Antibody Fv designs against the XisI protein

The target is the XisI protein from an unclassified Alkalinema: MERLEQYRDIITALLAEYAGGEVVQADSEIQTIYDRDRDHYQLVSLGWQGNRRFYSVLMNLDIKNGKVWIQRNETDRLTAQALVERGVRKEDIVLGLQPEYARADTGYSIA

The starting Fv, with heavy (H:) and light (L:) chains each numbered sequentially, is: VH: EVQLVESGGGLIQPGGSLRLSCAASGLFIGVHYMHWVRQAPGKGLEWVSVLGMRRKPSYADSVKGRFTISRNNSKNTLYLQMNSLRAEDTAIYYCARSAEGGLKSWGQGTLVTVSS VL: DIQMTQSPSSVSASVGDRVTITCRASQGDSSGFAWYQQKPGKAPQLLIYAGKFRPSGVPPRFSGSGSGTDFTLTITSLQPEDFASYYCQQRYLLSRITFGGGTKVEIK

All structures and outcomes here are computed predictions, not experimental measurements.

Round 1 tries H:G101H in CDR-H3, and the edited binder should bind the target about as avidly as the starting design. H:Gly101 only grazes target Leu78, and the histidine only grazes target Leu97, so the added ring finds little to do. Light-chain contacts with target Gln81 and Leu95 drop away without changing the overall picture. The starting sequence remains the working design.

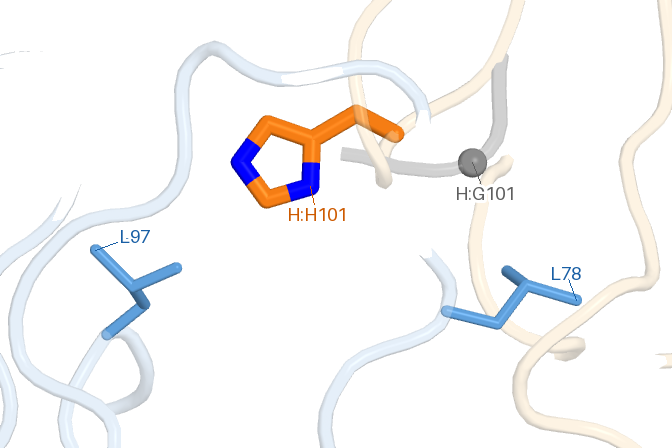
H:G101H beside target Leu78 and Leu97, with the old side chain in gray, the new one in orange and target residues in blue. The close-ups each come from a single predicted structure, whose polar contacts are dashed; a bond that most other predictions lack is treated as absent in the text.

In round 2, the framework edit L:Y49L is predicted to help binding. L:Tyr49 hydrogen bonds to target Gln98, whereas the leucine has no lasting contact with the target. Elsewhere, H:Tyr33 comes to rest against target Arg77, H:Ser98 against Asp76 and L:Asp29 against Tyr108, while a few light-chain contacts go. Since the leucine adds nothing directly, the benefit may come from a smaller side chain letting the surrounding loops settle differently. The edit enters the working design.

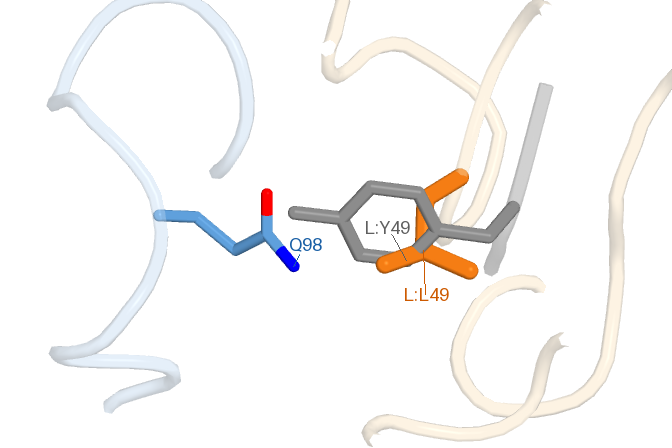
L:Y49L with target Gln98.

Round 3 makes H:E100L in CDR-H3, and predicted binding suffers. H:Glu100 lies close to target Glu74, a like charge, but its backbone hydrogen bonds to the backbones of target Asn73 and Thr75. Leucine removes the repulsion and still touches target Leu97, yet that backbone pairing is lost, as is a hydrogen bond from H:His35 to target Asp76. The loop's main-chain fit seems to matter more than the charge clash. The glutamate stays.

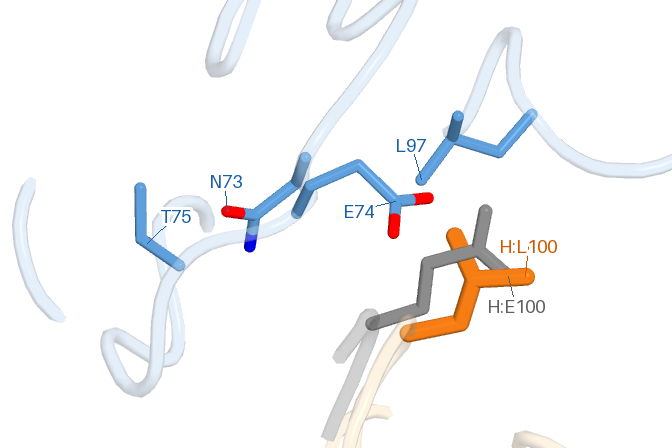
H:E100L with target Asn73, Glu74, Thr75 and Leu97.

Round 4 introduces H:Y33R, H:M53R and L:R54F, and what we expect to see is looser binding. In CDR-H1, H:Tyr33 lies along target Thr75, Asp76 and Arg77 and hydrogen bonds to the last of these; arginine trades that broad contact for a salt bridge with Asp76. In CDR-H2, H:Arg53 bonds to the backbone of target Tyr18 and Gly20, where methionine made only glancing contacts. In CDR-L2, the backbone hydrogen bond at L:54 moves from target Tyr101 to Gln98.

The Fv also sits differently, and H:Glu100 loses its pairing with target Asn73. The new polar contacts apparently fail to repay the disturbance, though no single edit can be blamed. None is kept.

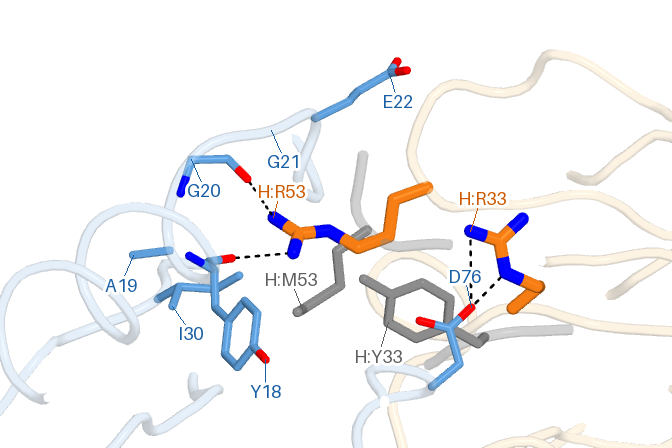
H:M53R and H:Y33R with target Tyr18 to Glu22, Ile30 and Asp76.

Round 5 applies H:F28V, H:Y33S and H:S98A, and the binder so edited is predicted to bind more strongly. All three side chains shrink. H:Val28 in CDR-H1 keeps the hydrophobic contact with target Phe54 but no longer reaches Ser28. H:Ser33 gives up the tyrosine's contacts with target Thr75 and Arg77 and hydrogen bonds to Asp76. H:Ala98 in CDR-H3 loses the serine's hydrogen bond to that aspartate but remains against it.

In effect, the hydroxyl serving target Asp76 moves from H:98 to H:33. H:Arg54 also gains a bond to the backbone of target Ala19, while H:His35 and L:Arg91 lose a hydrogen bond and a salt bridge to Asp76. Small residues may fit better around the aspartate, but the credit belongs to the set, which is carried forward whole.

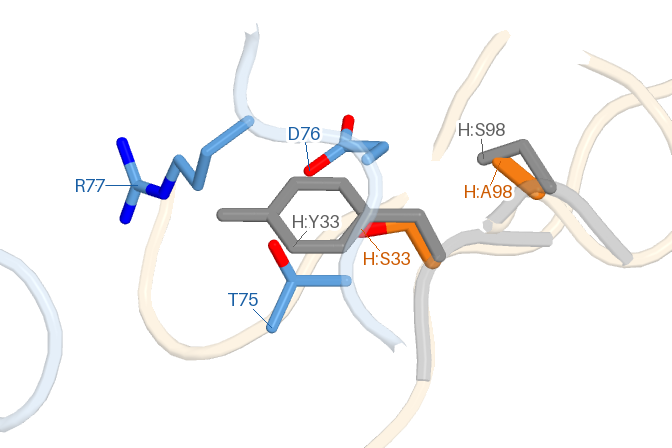
H:Y33S and H:S98A with target Thr75, Asp76 and Arg77.

Round 6 returns to H:G101H, and this time the binder should bind far less avidly than the working design. The histidine again merely brushes the target, at Leu97 and Gln98. Next door, H:Glu100 exchanges its backbone pairing with target Asn73 for a different hydrogen bond to that residue, and L:Ser67 leaves target Asp105. Glycine allows backbone shapes that other residues resist, so replacing it may disturb CDR-H3. The contrast with round 1 suggests that any such cost depends on the surrounding sequence. The edit is dropped.

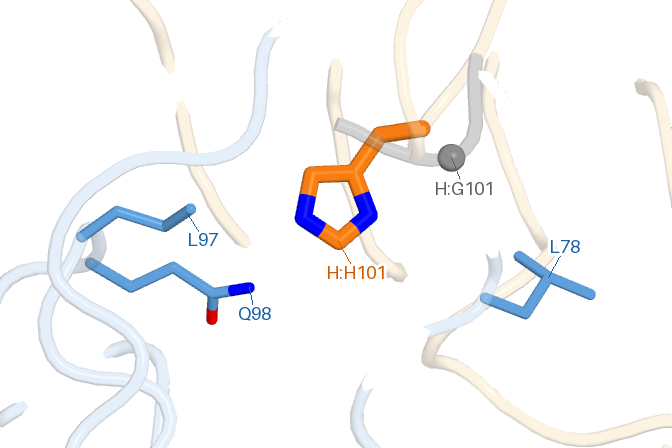
H:G101H with target Leu78, Leu97 and Gln98.

In round 7, H:R54V together with L:R54Q is expected to hinder binding. H:Arg54 in CDR-H2 bonds to the backbone of target Ala19 and leans on Ile30, while the short, nonpolar valine meets only Gly21. L:Gln54 stays near target Tyr101 but lacks the arginine's backbone hydrogen bond. The salt bridge from H:Lys104 to target Glu74 and the bond from H:His32 to its backbone also go. Polar anchors are thus lost on both chains, and their shares cannot be separated. Both arginines stay.

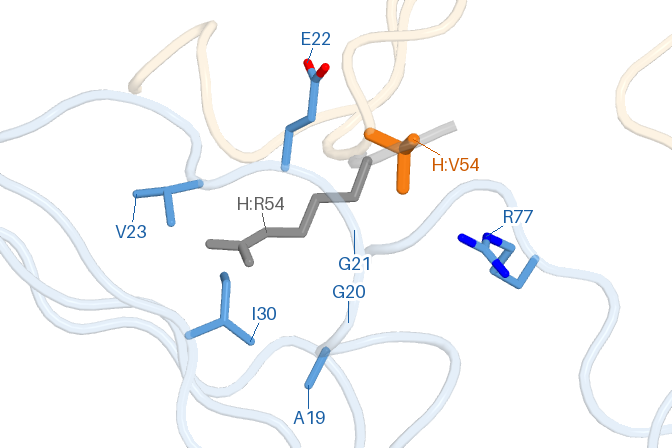
H:R54V with target Ala19 to Val23, Ile30 and Arg77.

With L:F53L in round 8, modelled binding suffers. L:Phe53 in CDR-L2 covers target Gln98 and Pro99, and leucine reaches only the proline. A flat aromatic ring stacks well against proline and against a glutamine side chain, so the smaller, branched leucine probably covers this patch less effectively. The phenylalanine is retained.

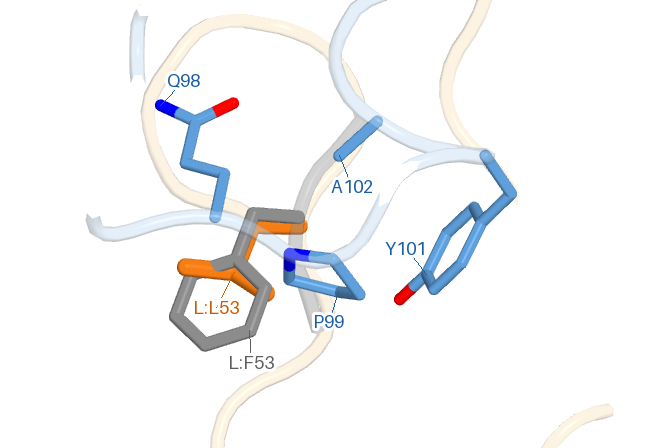
L:F53L with target Gln98, Pro99, Tyr101 and Ala102.

If we introduce H:M53R alone, as in round 9, the prediction is much looser binding. H:Met53 makes a hydrophobic contact with target Ile30. Arginine instead hydrogen bonds to the backbone of target Tyr18, Ala19 and Gly20, while its neighbour H:Arg54 shifts from Ala19 to Glu17 and H:Val31 from Ser45 to Ile30. Extra hydrogen bonds need not be a gain: a charged group must shed water to make them, and this one sits directly before H:Arg54 and H:Arg55. Either factor could favor methionine, which stays.

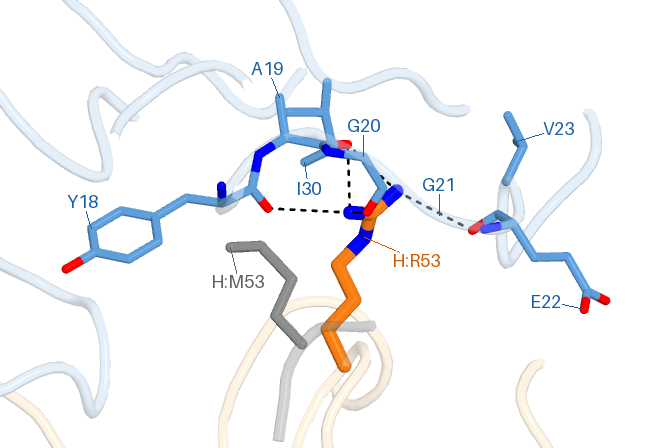
H:M53R with target Tyr18 to Val23 and Ile30.

Round 10 makes L:S30Q in CDR-L1, after which the binder is predicted to bind far less strongly. Serine and glutamine both touch target Thr106, so the longer side chain gains no partner. Meanwhile L:Ser67 parts from target Asp105 and H:Arg55 from Arg77. Added bulk may nudge this edge of the light chain away, although the contacts do not account for so large a drop. The working design is unchanged.

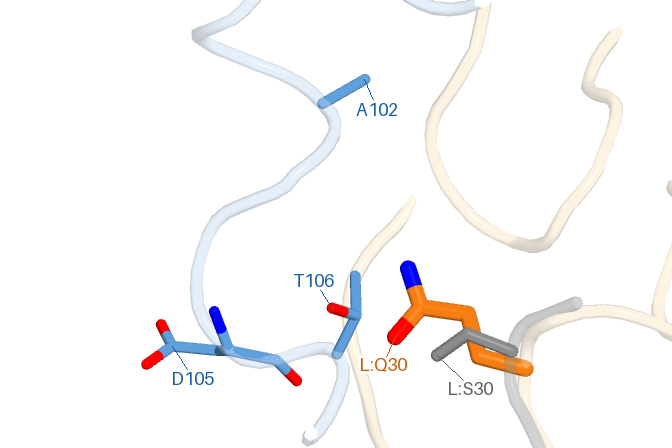
L:S30Q with target Ala102, Asp105 and Thr106.

Round 11 retries H:E100L, and the binder should now bind far less avidly than the working design. The leucine keeps the contact with target Leu97 and, this time, the backbone pairing with Asn73. As in round 3, however, the pairing with target Thr75 disappears. That shared loss suggests that glutamate helps hold the loop in register with Thr75, and that relieving the repulsion from Glu74 does not compensate. The edit is again set aside.

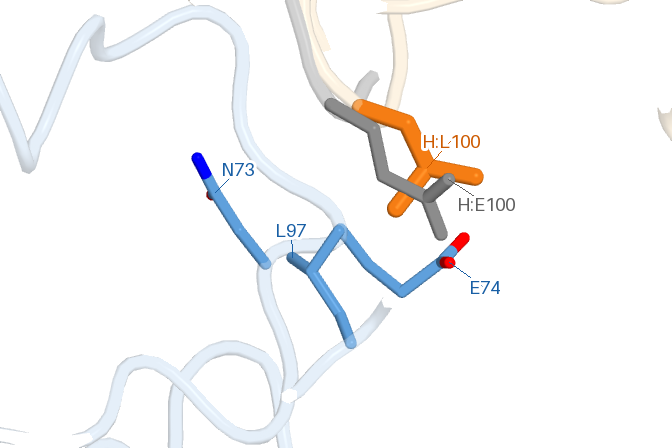
H:E100L with target Asn73, Glu74 and Leu97.

In round 12, the combination of H:L27I, H:G101L and L:S30V is computed to hinder binding. H:Ile27 in CDR-H1 just reaches target Gln49, where leucine had no stable contact, and H:Leu101 skims target Leu78 much as glycine did. L:Val30 keeps target Thr106 and adds Tyr108, which L:Ser31 also engages. Despite these gains, L:Ser67 loses target Asp105, as it did with glutamine at L:30. That fits a preference for a small residue there, but any of the three edits could be responsible. All are discarded.

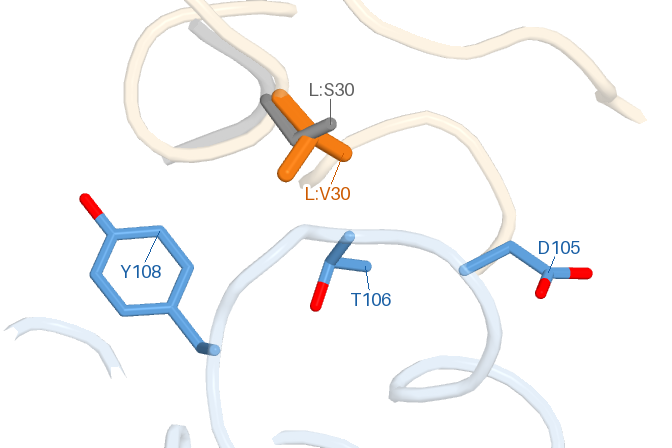
L:S30V with target Asp105, Thr106 and Tyr108.

Round 13 combines H:S33R, H:A98P and L:F53W, and predicted binding suffers badly. H:Arg33 replaces the serine's hydrogen bond to target Asp76 with a salt bridge. H:Pro98 touches the same aspartate as alanine did, but stiffens the backbone and removes an amide hydrogen. L:Trp53 extends the ring's coverage from target Gln98 and Pro99 to Leu97. L:Arg91 regains its salt bridge to Asp76, but L:Ser95 loses its bond to that residue and H:Arg54 its bond to target Ala19. Crowding around the aspartate is plausible, as in round 4, though not isolated. The set is not kept.

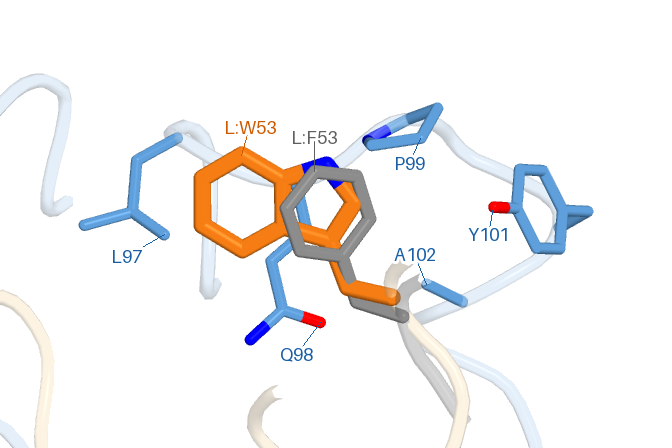
L:F53W with target Leu97, Gln98, Pro99, Tyr101 and Ala102.

With H:L27A in round 14, we expect looser binding. Neither leucine nor alanine holds a contact with the target here, so the interface offers no explanation. The leucine may support the shape of CDR-H1 from within, a job for which alanine would be too small. It stays in place.

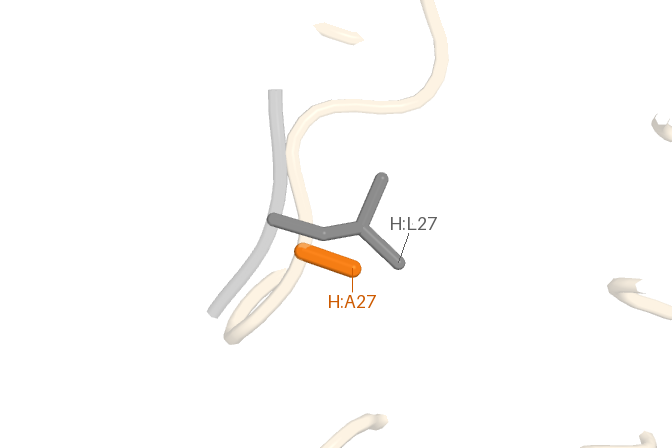
H:L27A, with no target residue near enough to be drawn.

Round 15 pairs H:A99V with H:G101H, and the binder is predicted to bind more strongly. H:Val99 rests on target Glu74 as alanine did, and H:His101 makes only a faint contact with target Gln98. The larger change is that the Fv reseats itself. H:Glu1 and H:Ser25 now hydrogen bond to target Arg52, and the backbone of H:Gly26 to Gln49, while earlier contacts with target Ser45 and the backbones of Glu74 and Ala19 are given up.

Histidine alone was neutral in round 1 and strongly unfavorable in round 6, and valine is never tried alone. The gain may therefore come from the valine or from the two reshaping CDR-H3 together. Both join the working design.

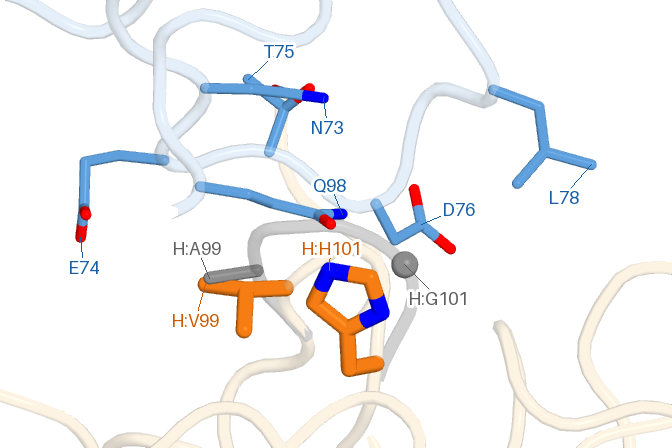
H:A99V and H:G101H with target Asn73 to Asp76, Leu78 and Gln98.

In round 16, with H:M53R and L:F53L, the binder should bind less avidly than the working design. H:Met53 now lies against target Tyr18 and Gly20, and arginine again turns to backbone hydrogen bonds there. L:Leu53 keeps target Gln98 and Pro99 but exchanges Leu97 for Ala102. H:Val31 loses target Val23, H:His32 loses Leu58, and H:Arg55 loses its salt bridge to Asp76. Each edit was unfavorable alone, and the new orientation does not rescue the pair. Neither is adopted.

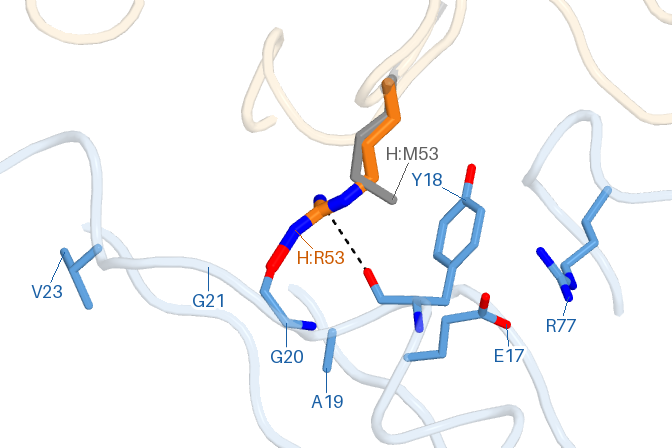
H:M53R with target Glu17 to Gly21, Val23 and Arg77.

The best design overall is the one from round 15, carrying H:F28V, H:Y33S, H:S98A, H:A99V, H:G101H and L:Y49L. It is predicted to bind far better than the start, with a confidently modelled interface.

Its sequence is: VH: EVQLVESGGGLIQPGGSLRLSCAASGLVIGVHSMHWVRQAPGKGLEWVSVLGMRRKPSYADSVKGRFTISRNNSKNTLYLQMNSLRAEDTAIYYCARAVEHGLKSWGQGTLVTVSS VL: DIQMTQSPSSVSASVGDRVTITCRASQGDSSGFAWYQQKPGKAPQLLILAGKFRPSGVPPRFSGSGSGTDFTLTITSLQPEDFASYYCQQRYLLSRITFGGGTKVEIK

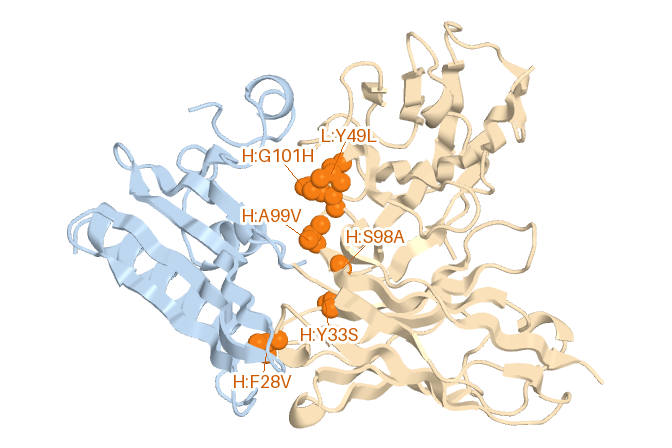
The final complex, with the target in pale blue, the binder in pale orange and side chains that differ from the start as orange spheres.

The predictions favor a binder built around the target's acidic Glu74 to Asp76 loop. H:Arg97 and H:Lys104 supply positive charge for Glu74, H:Arg55 and L:Arg91 do so for Asp76, and H:Glu100 pairs its backbone with Thr75. Close to Asp76, small residues at H:33 and H:98 appear in the best design, with valine at H:99 and histidine at H:101 supported only as a pair.

Around this centre, the models favor nonpolar side chains at H:28 and H:31 for target Val23, Ile30 and Phe54, methionine at H:53 for Tyr18 and Gly20, and phenylalanine at L:53 for Leu97 to Pro99. Polar contacts secure the edges, from H:Arg54 to target Glu22, L:Lys52 to Asp105, and the start of the heavy chain to Gln49 and Arg52. Leucine is preferred to tyrosine at L:49.

The edits to avoid on these predictions are arginine at H:53, leucine at H:100 or L:53, glutamine at L:30 and alanine at H:27. Arginine at H:33 is also suspect, though it is only tried alongside other edits. A new hydrogen bond or salt bridge is a poor guide by itself, since several designs gain one and still fall in predicted affinity.